# Mutating a minibinder against a Campylobacterota plasmid stabilization protein

The binder covered a mixed surface on a plasmid stabilization protein from Campylobacterota: a loop bearing two aromatic residues, the neighbouring strands, a polar stretch of helix and the C-terminal tail. Every structure and binding effect described here was computed, not measured.

Target sequence: MKIIESKQFKDELRVIAFYIKKDKLSASLSFVTLLKKKIRDLKDFPYQYKKSIYFDNEEIRDMVYTGYTIVYEVNQEQNTLELLSIFNQNLPDL

Starting binder, 86 residues: MSLLEILRSDSDNDEDELKVLREEAKEFKVRLSSRFLRIIVKFVKLAKKNPKAREEFRKAVDYAKKHGSIAALFLKLLAAYQYVKR

A model of the two together, with the target as the first chain:
């Protein structure tokens, strides 16, 4: 299974990593390193996280990681997993 | 561009806006949850009345057209709404 990082996901992660880096560089590096590891683990169990609350589509899932939500889409026909977005899970009106 | 055209609509009816948004999402083969759709409608209504909210709506649409998938567009709109909402 191939992992695809969308431009939007990459841009959002960069902003988050920069925000954490302002406080402590080692925390930012650990955050990104561990997140990438958890993303690799999705290849083995792509449906381990619940269906996304944002979409009416069983193939879109919400992973929760350290106060953040990562929304991703599974495509079984193409054998891909695309990372769509990462954001702070404490968004109002959820 | 039809998402931006909804901002120019003279409709004051939530059902009209919901219908347009459903058709747009369907055209792009994206099905939003009802809760998410209602949030986007709230953003559209705010953007019709508030220039700052309107600017943020347009910026999110423009970003997604340039860089993102259609599903990611709606997630970008969510983020923009939370930014302009108190």
């Amino acid at each position: 299974m191939k992992i695809i990082e969308s431009k939007q996901f990459k841009d959002e992660l960069r902003v988050i990593a920069f925000y954490i880096k302002k406080d402590k560089l080692s925390a930012s590096l650990s955050f990104v390193t561990l997140l990438k590891k958890k993303i690799r683990d999705l290849k083995d169990f792509p449906y381990q996280y619940k269906k996304s609350i944002y979409f009416d589509n069983e193939e879109i899932r919400d992973m929760v990681y350290t106060g953040y939500t990562i929304v991703y889409e599974v495509n079984q026909e193409q054998n891909t997993l695309e990372l769509l977005s990462i954001f702070n899970q404490n968004l109002p009106d959820l | 561009m039809s998402l931006l055209e909804i901002l120019r609509s003279d409709s004051d009816n939530d059902e009209d806006e919901l219908k347009v948004l459903r058709e747009e999402a369907k055209e792009f083969k994206v099905r939003l949850s009802s809760r998410f759709l209602r949030i986007i409608v709230k953003f559209v209504k705010l953007a019709k009345k508030n220039p700052k909210a309107r600017e943020e709506f347009r910026k999110a649409v423009d970003y997604a057209k340039k860089h993102g998938s259609i599903a990611a567009l709606f997630l970008k709109l969510l983020a923009a709404y939370q930014y302009v909402k108190r």

Each round mutated the best design so far, called the reference.

## Round 1: S33T/A71I/A72K/A79V

S33T/A71I/A72K/A79V was predicted to boost binding and became the reference. In a binder loop, T33 kept serine's hydrogen bonds and added packing against target I53, Y54 and F55. On helix 5, I71 reached target I60, K72 formed a salt bridge with target E82, and V79 met target F87. The larger side chains probably filled gaps, though no single mutation could be credited.

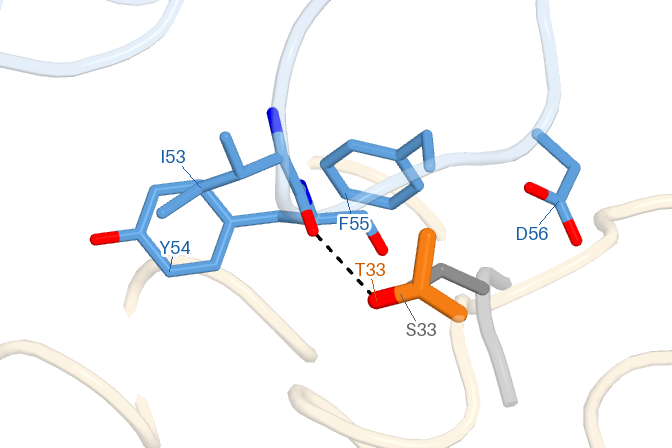
S33T beside target I53, Y54, F55 and D56, with the old side chain gray, the new one orange and target residues blue. Each close-up shows one of several predicted models, with close polar atoms joined by dashes; the discussion ignores those that don't recur across predictions.

## Round 2: L75E

L75E ranked far lower. From helix 5, leucine had rested against target F55, V71, L84 and S85, whereas the variant could not be placed reliably. Burying a carboxylate in this largely nonpolar patch was probably costly.

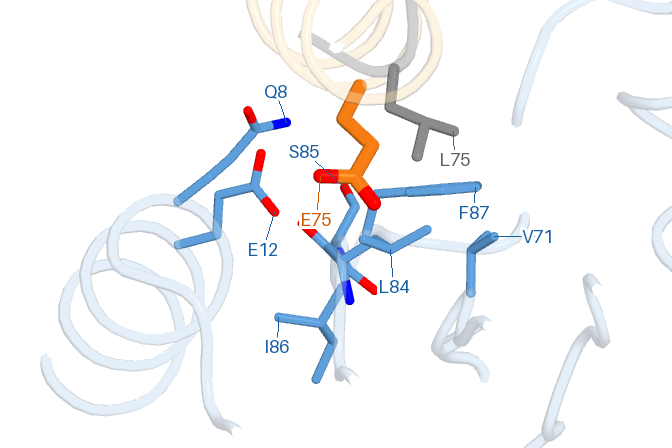
L75E overlaid on the reference pose, near target V71, L84, S85 and F87.

## Round 3: R31M/K42I/K72V

R31M/K42I/K72V was expected to reduce affinity sharply. M31 preserved the backbone hydrogen bond to target D56, and K42 had only grazed the target's tail. V72, however, lost the salt bridge to target E82 and the packing against target S6 and L84, making it the likeliest cause.

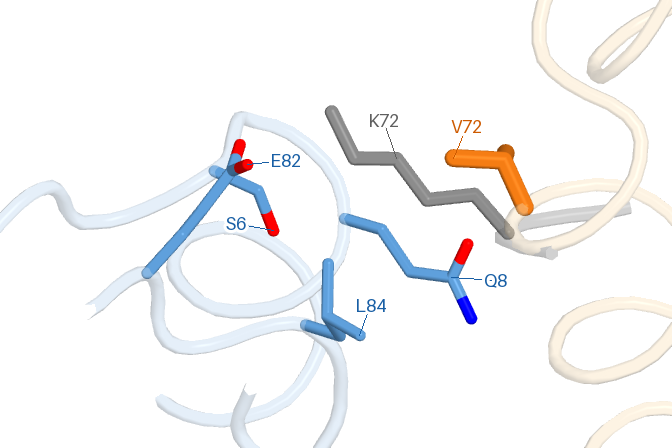
K72V with target S6, Q8, E82 and L84.

## Round 4: R35Y/F36G/Q82H

The R35Y/F36G/Q82H variant was predicted to bind worse. On helix 3, Y35 traded a salt bridge with target D93 for packing against target I53 and Y54, while G36 gave up phenylalanine's hold on target Y54 and F55. H82 hydrogen-bonded to the target backbone at N90 instead of N88. Binder helix 4 also lost contact with the target helix, leaving several possible causes.

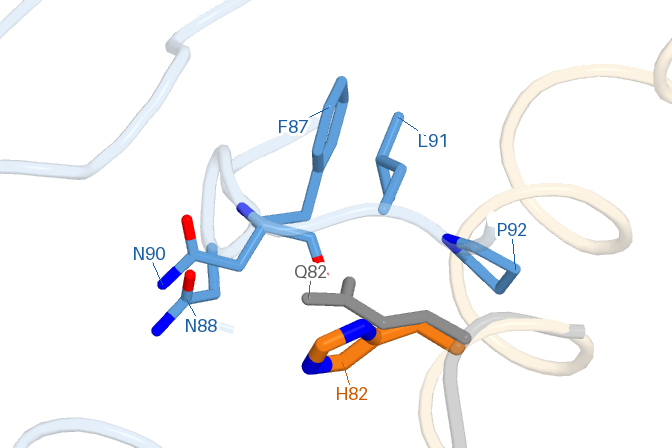
Q82H among target F87, N88, N90, L91 and P92.

## Round 5: L32K/K42L/H67F/L75M

L32K/K42L/H67F/L75M was predicted to diminish binding greatly, and no dependable complex emerged. Both leucines had touched target F55, and H67 had lain against target K7. A charge at 32 or a longer, flexible chain at 75 may have upset the nonpolar packing.

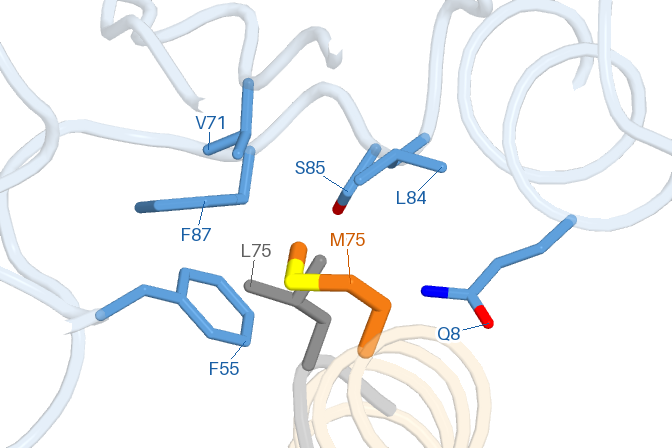
L75M with target F55, V71, L84 and S85.

## Round 6: R35Y/Q82N/R86Q

R35Y/Q82N/R86Q ranked higher and was carried forward. Y35 lost the salt bridge to target D93 but spanned target I53, Y54, P92 and L94, linking the aromatic loop to the tail. N82 made less contact than glutamine had, and Q86 made no lasting contact. The tyrosine ring was therefore the most plausible contributor, although it was not added alone.

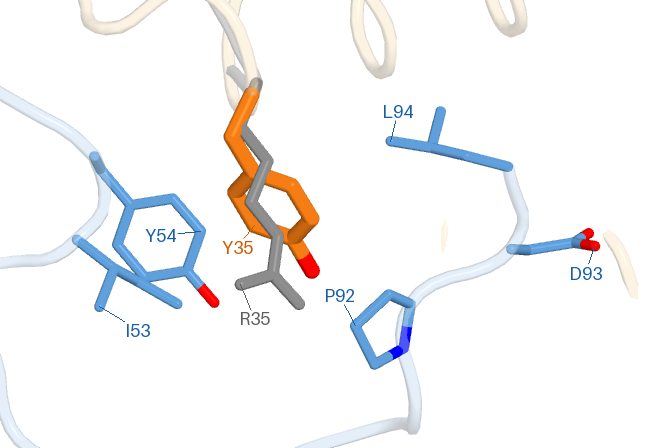
R35Y with target I53, Y54, P92, D93 and L94.

## Round 7: R31V/L75K/N82D

With R31V/L75K/N82D, predicted binding was much worse. The model found no convincing placement. R31 had bonded through its backbone and N82 was peripheral, so suspicion fell on the lysine, which put a charge where L75 had met target F55 and V71.

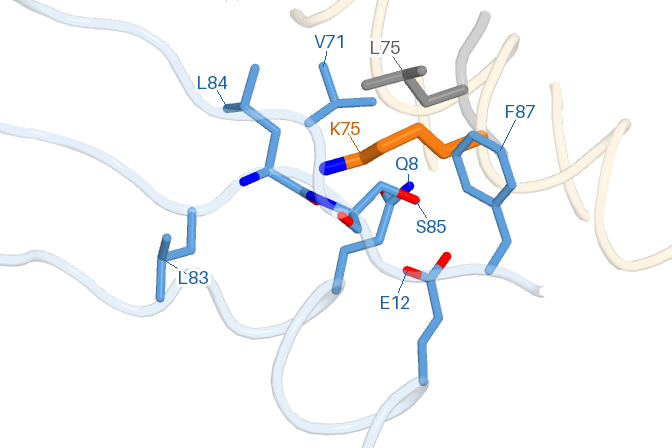
L75K overlaid on the reference pose, near target V71, L84, S85 and F87.

## Round 8: Y63D

Y63D left expected affinity about the same and was not kept. On helix 4, tyrosine had hydrogen-bonded to target Q8 and D11, while aspartate held neither. Those bonds may have been worth little, or new contacts with target L91 and P92 may have offset their loss.

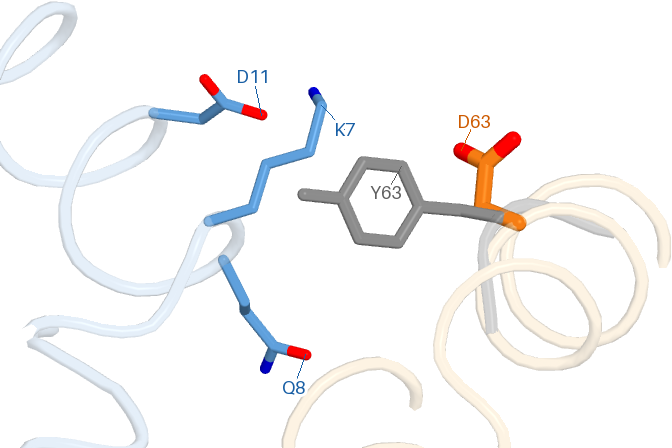
Y63D beside target K7, Q8 and D11.

## Round 9: L32I/Y35L/Y63D/L75D

L32I/Y35L/Y63D/L75D ranked far below the reference, with no well-defined binding mode. Y63D had been neutral alone, and positions 32 and 35 still offered nonpolar surface to the target's aromatic loop. As with glutamate, an acid at 75 was the probable culprit.

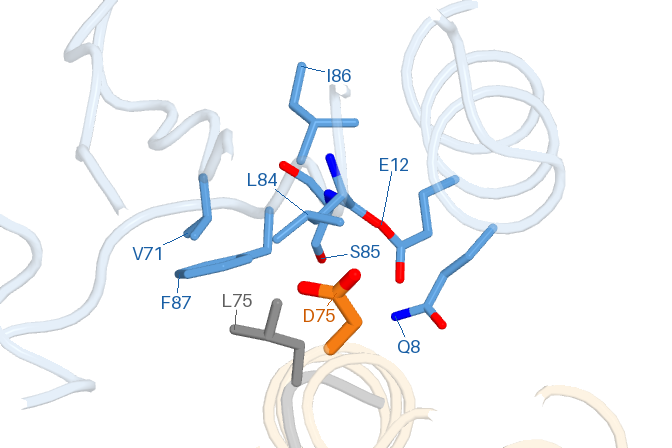
L75D overlaid on the reference pose, near target V71, L84, S85 and F87.

## Round 10: Y35M

Y35M ranked about level, so tyrosine stayed. Methionine still lay against target I53 and Y54 but no longer reached target P92 or L94. This suggested that covering the loop mattered more here than reaching the tail.

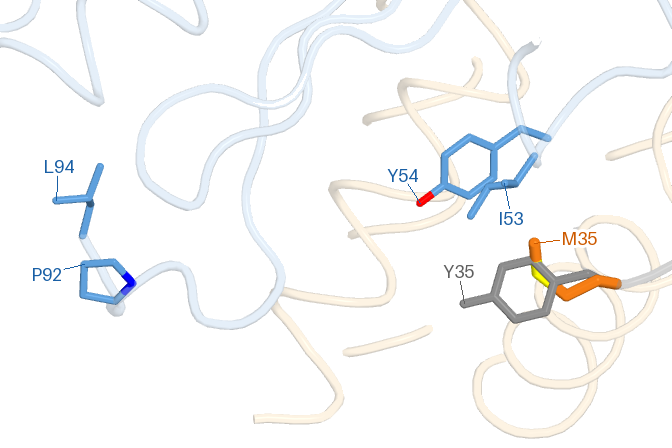
Y35M with target I53, Y54, P92 and L94.

## Round 11: R31N/F36V/R38L/L78V

A large reduction in affinity was expected for R31N/F36V/R38L/L78V. N31 kept the backbone bond to target D56, and L38 lost a glancing contact with target L94. Both valines still touched target Y54, but V36 lost target F55 and V78 lost target F87. Shorter side chains may have loosened the fit, though their effects could not be separated.

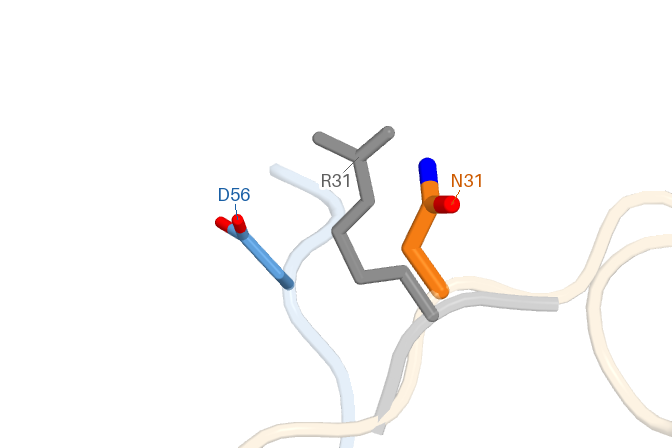
R31N beside target D56.

## Round 12: N13S/F36G/L78I/V84F

N13S/F36G/L78I/V84F was predicted to diminish binding. Binder positions 13 and 84 made no stable target contact before or after. G36 only brushed the target's aromatic loop, I78 lost target F87, and helix 4 shed contacts with the target helix. Any of these losses could have contributed.

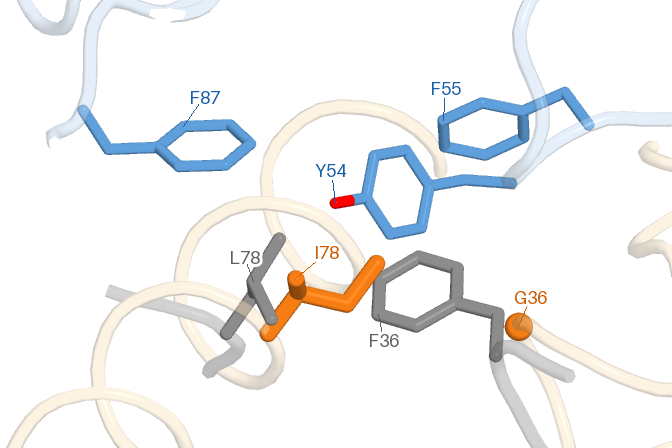
L78I and F36G with target Y54, F55 and F87.

## Round 13: L75N

L75N was predicted to bind far worse, and its position on the target was uncertain. Asparagine is uncharged and close to leucine in size, so polarity alone appeared enough to spoil the fit against target F55, V71 and L84.

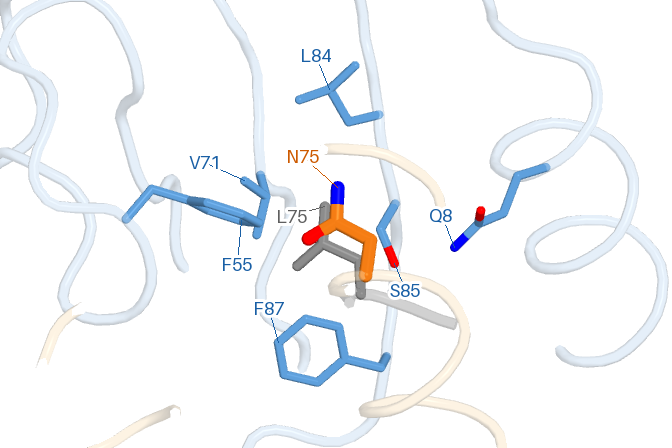
L75N with target F55, V71, L84 and S85.

## Round 14: Y81N

Y81N made little difference to predicted binding, and the reference stood. This helix 5 tyrosine had merely skimmed target D93, so there was apparently little for asparagine to lose.

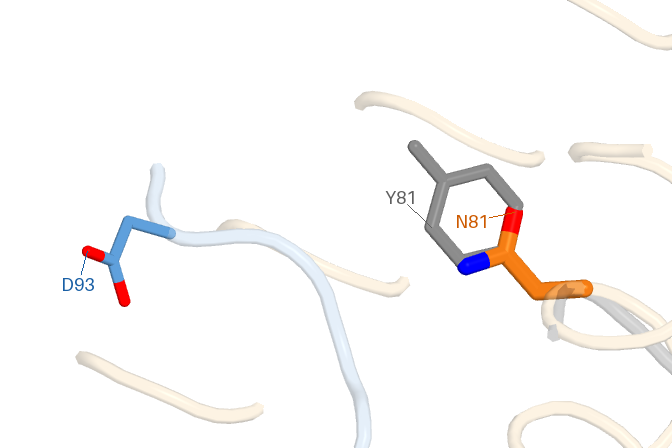
Y81N beside target D93.

## Round 15: F36G

F36G alone was expected to enhance affinity and became the reference. The ring's packing against target Y54 and F55 disappeared, but binder I39 and F74 now met target Y54, and Y35 hydrogen-bonded to the backbone of target P92. Removing bulk may have let these neighbours settle closer. The declines in rounds 4 and 12 thus probably depended on the accompanying mutations.

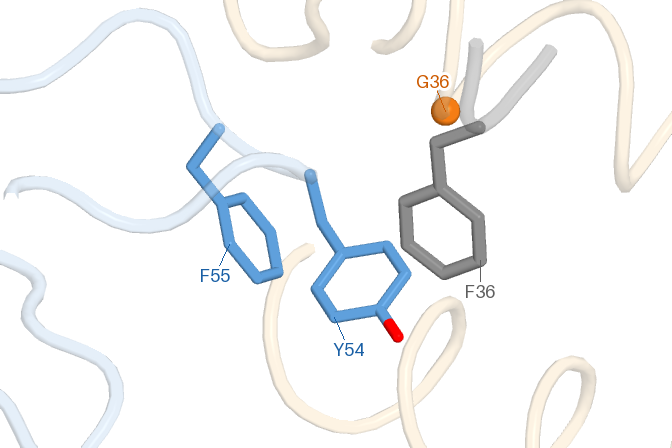
F36G with target Y54 and F55.

## Round 16: L78I

L78I ranked much lower. On helix 5, isoleucine kept target Y54 but lost target F87, and the contacts just gained by binder Y35 and F74 vanished. Since the two residues are isomers, shape was the likely issue: isoleucine, like valine in round 11, branches next to the backbone.

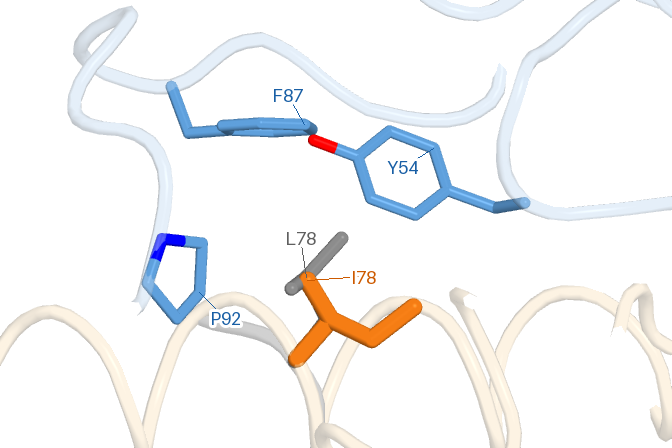
L78I with target Y54, F87 and P92.

## Round 17: L32I/I71F/F74L/V79N

L32I/I71F/F74L/V79N was predicted to diminish binding severely. I32 and L74 kept their partners in the target's aromatic loop. F71 exchanged target I60 for L84, and polar N79 left target F87 for E12 and the I86 backbone. Binder K72 also lost its salt bridge to target E82. Together, these changes suggested a poorer seating of helix 5.

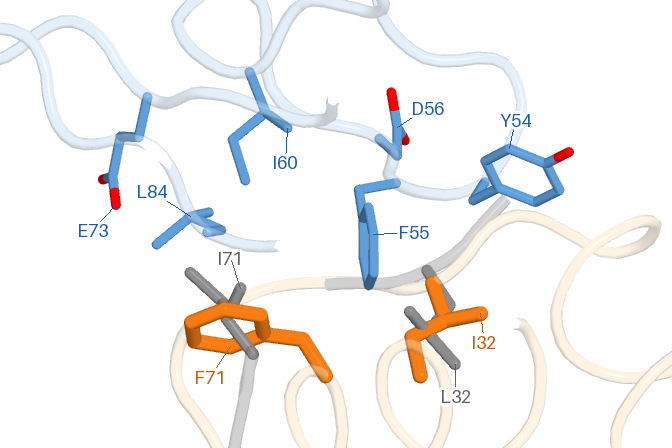
I71F and L32I with target Y54, F55, I60 and L84.

## Round 18: L3M/R38K/L78I

Expected affinity fell steeply with L3M/R38K/L78I. M3 lay outside the interface, and K38 touched target L94 as arginine had. Round 16 implicated I78, yet here it retained both target Y54 and F87. Only the bond from Y35 to target P92 was lost, so the contacts did not readily explain so large a drop.

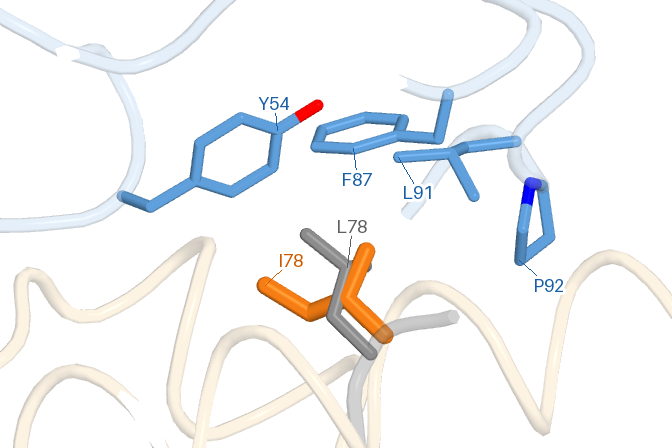
L78I with target Y54, F87, L91 and P92.

## The design with S33T/R35Y/F36G/A71I/A72K/A79V/Q82N/R86Q

The round 15 design, combining the mutations of rounds 1, 6 and 15, was the best overall. It ranked far higher than the start, and its interface was predicted with confidence.

Final sequence: MSLLEILRSDSDNDEDELKVLREEAKEFKVRLTSYGLRIIVKFVKLAKKNPKAREEFRKAVDYAKKHGSIIKLFLKLLVAYNYVKQ

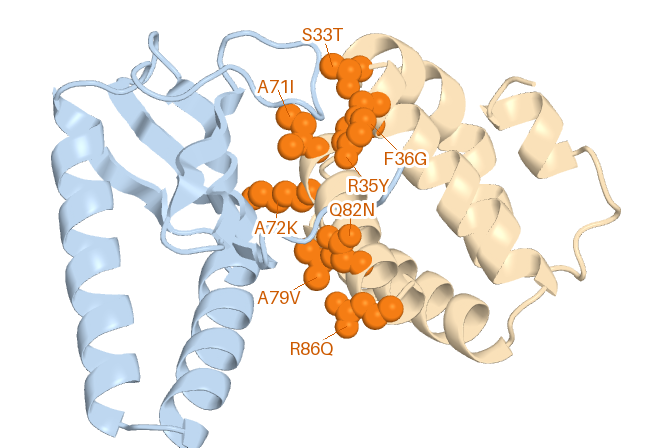
The final complex, with the target pale blue, the binder pale orange and side chains that differ from the start as orange spheres.

## What the target wants from a binder

The predictions favored a closely fitted nonpolar face on binder helix 5. Its key residues were L75, against target F55, V71 and L84, and L78, against target Y54 and F87. Nonpolar I71 and V79 flanked them, and K72 paired with target E82, though these three were only tested in combinations.

Along the target's aromatic loop, the favored arrangement had backbone hydrogen bonds from binder positions 31 and 33, tyrosine or methionine at 35, and glycine rather than phenylalanine at 36. The binder's tyrosines at 63 and 81 appeared dispensable.

The predictions argued most strongly against charged or polar residues at binder position 75 and β-branched residues at 78. Variants that lost the K72 salt bridge also ranked far lower, although each carried several mutations.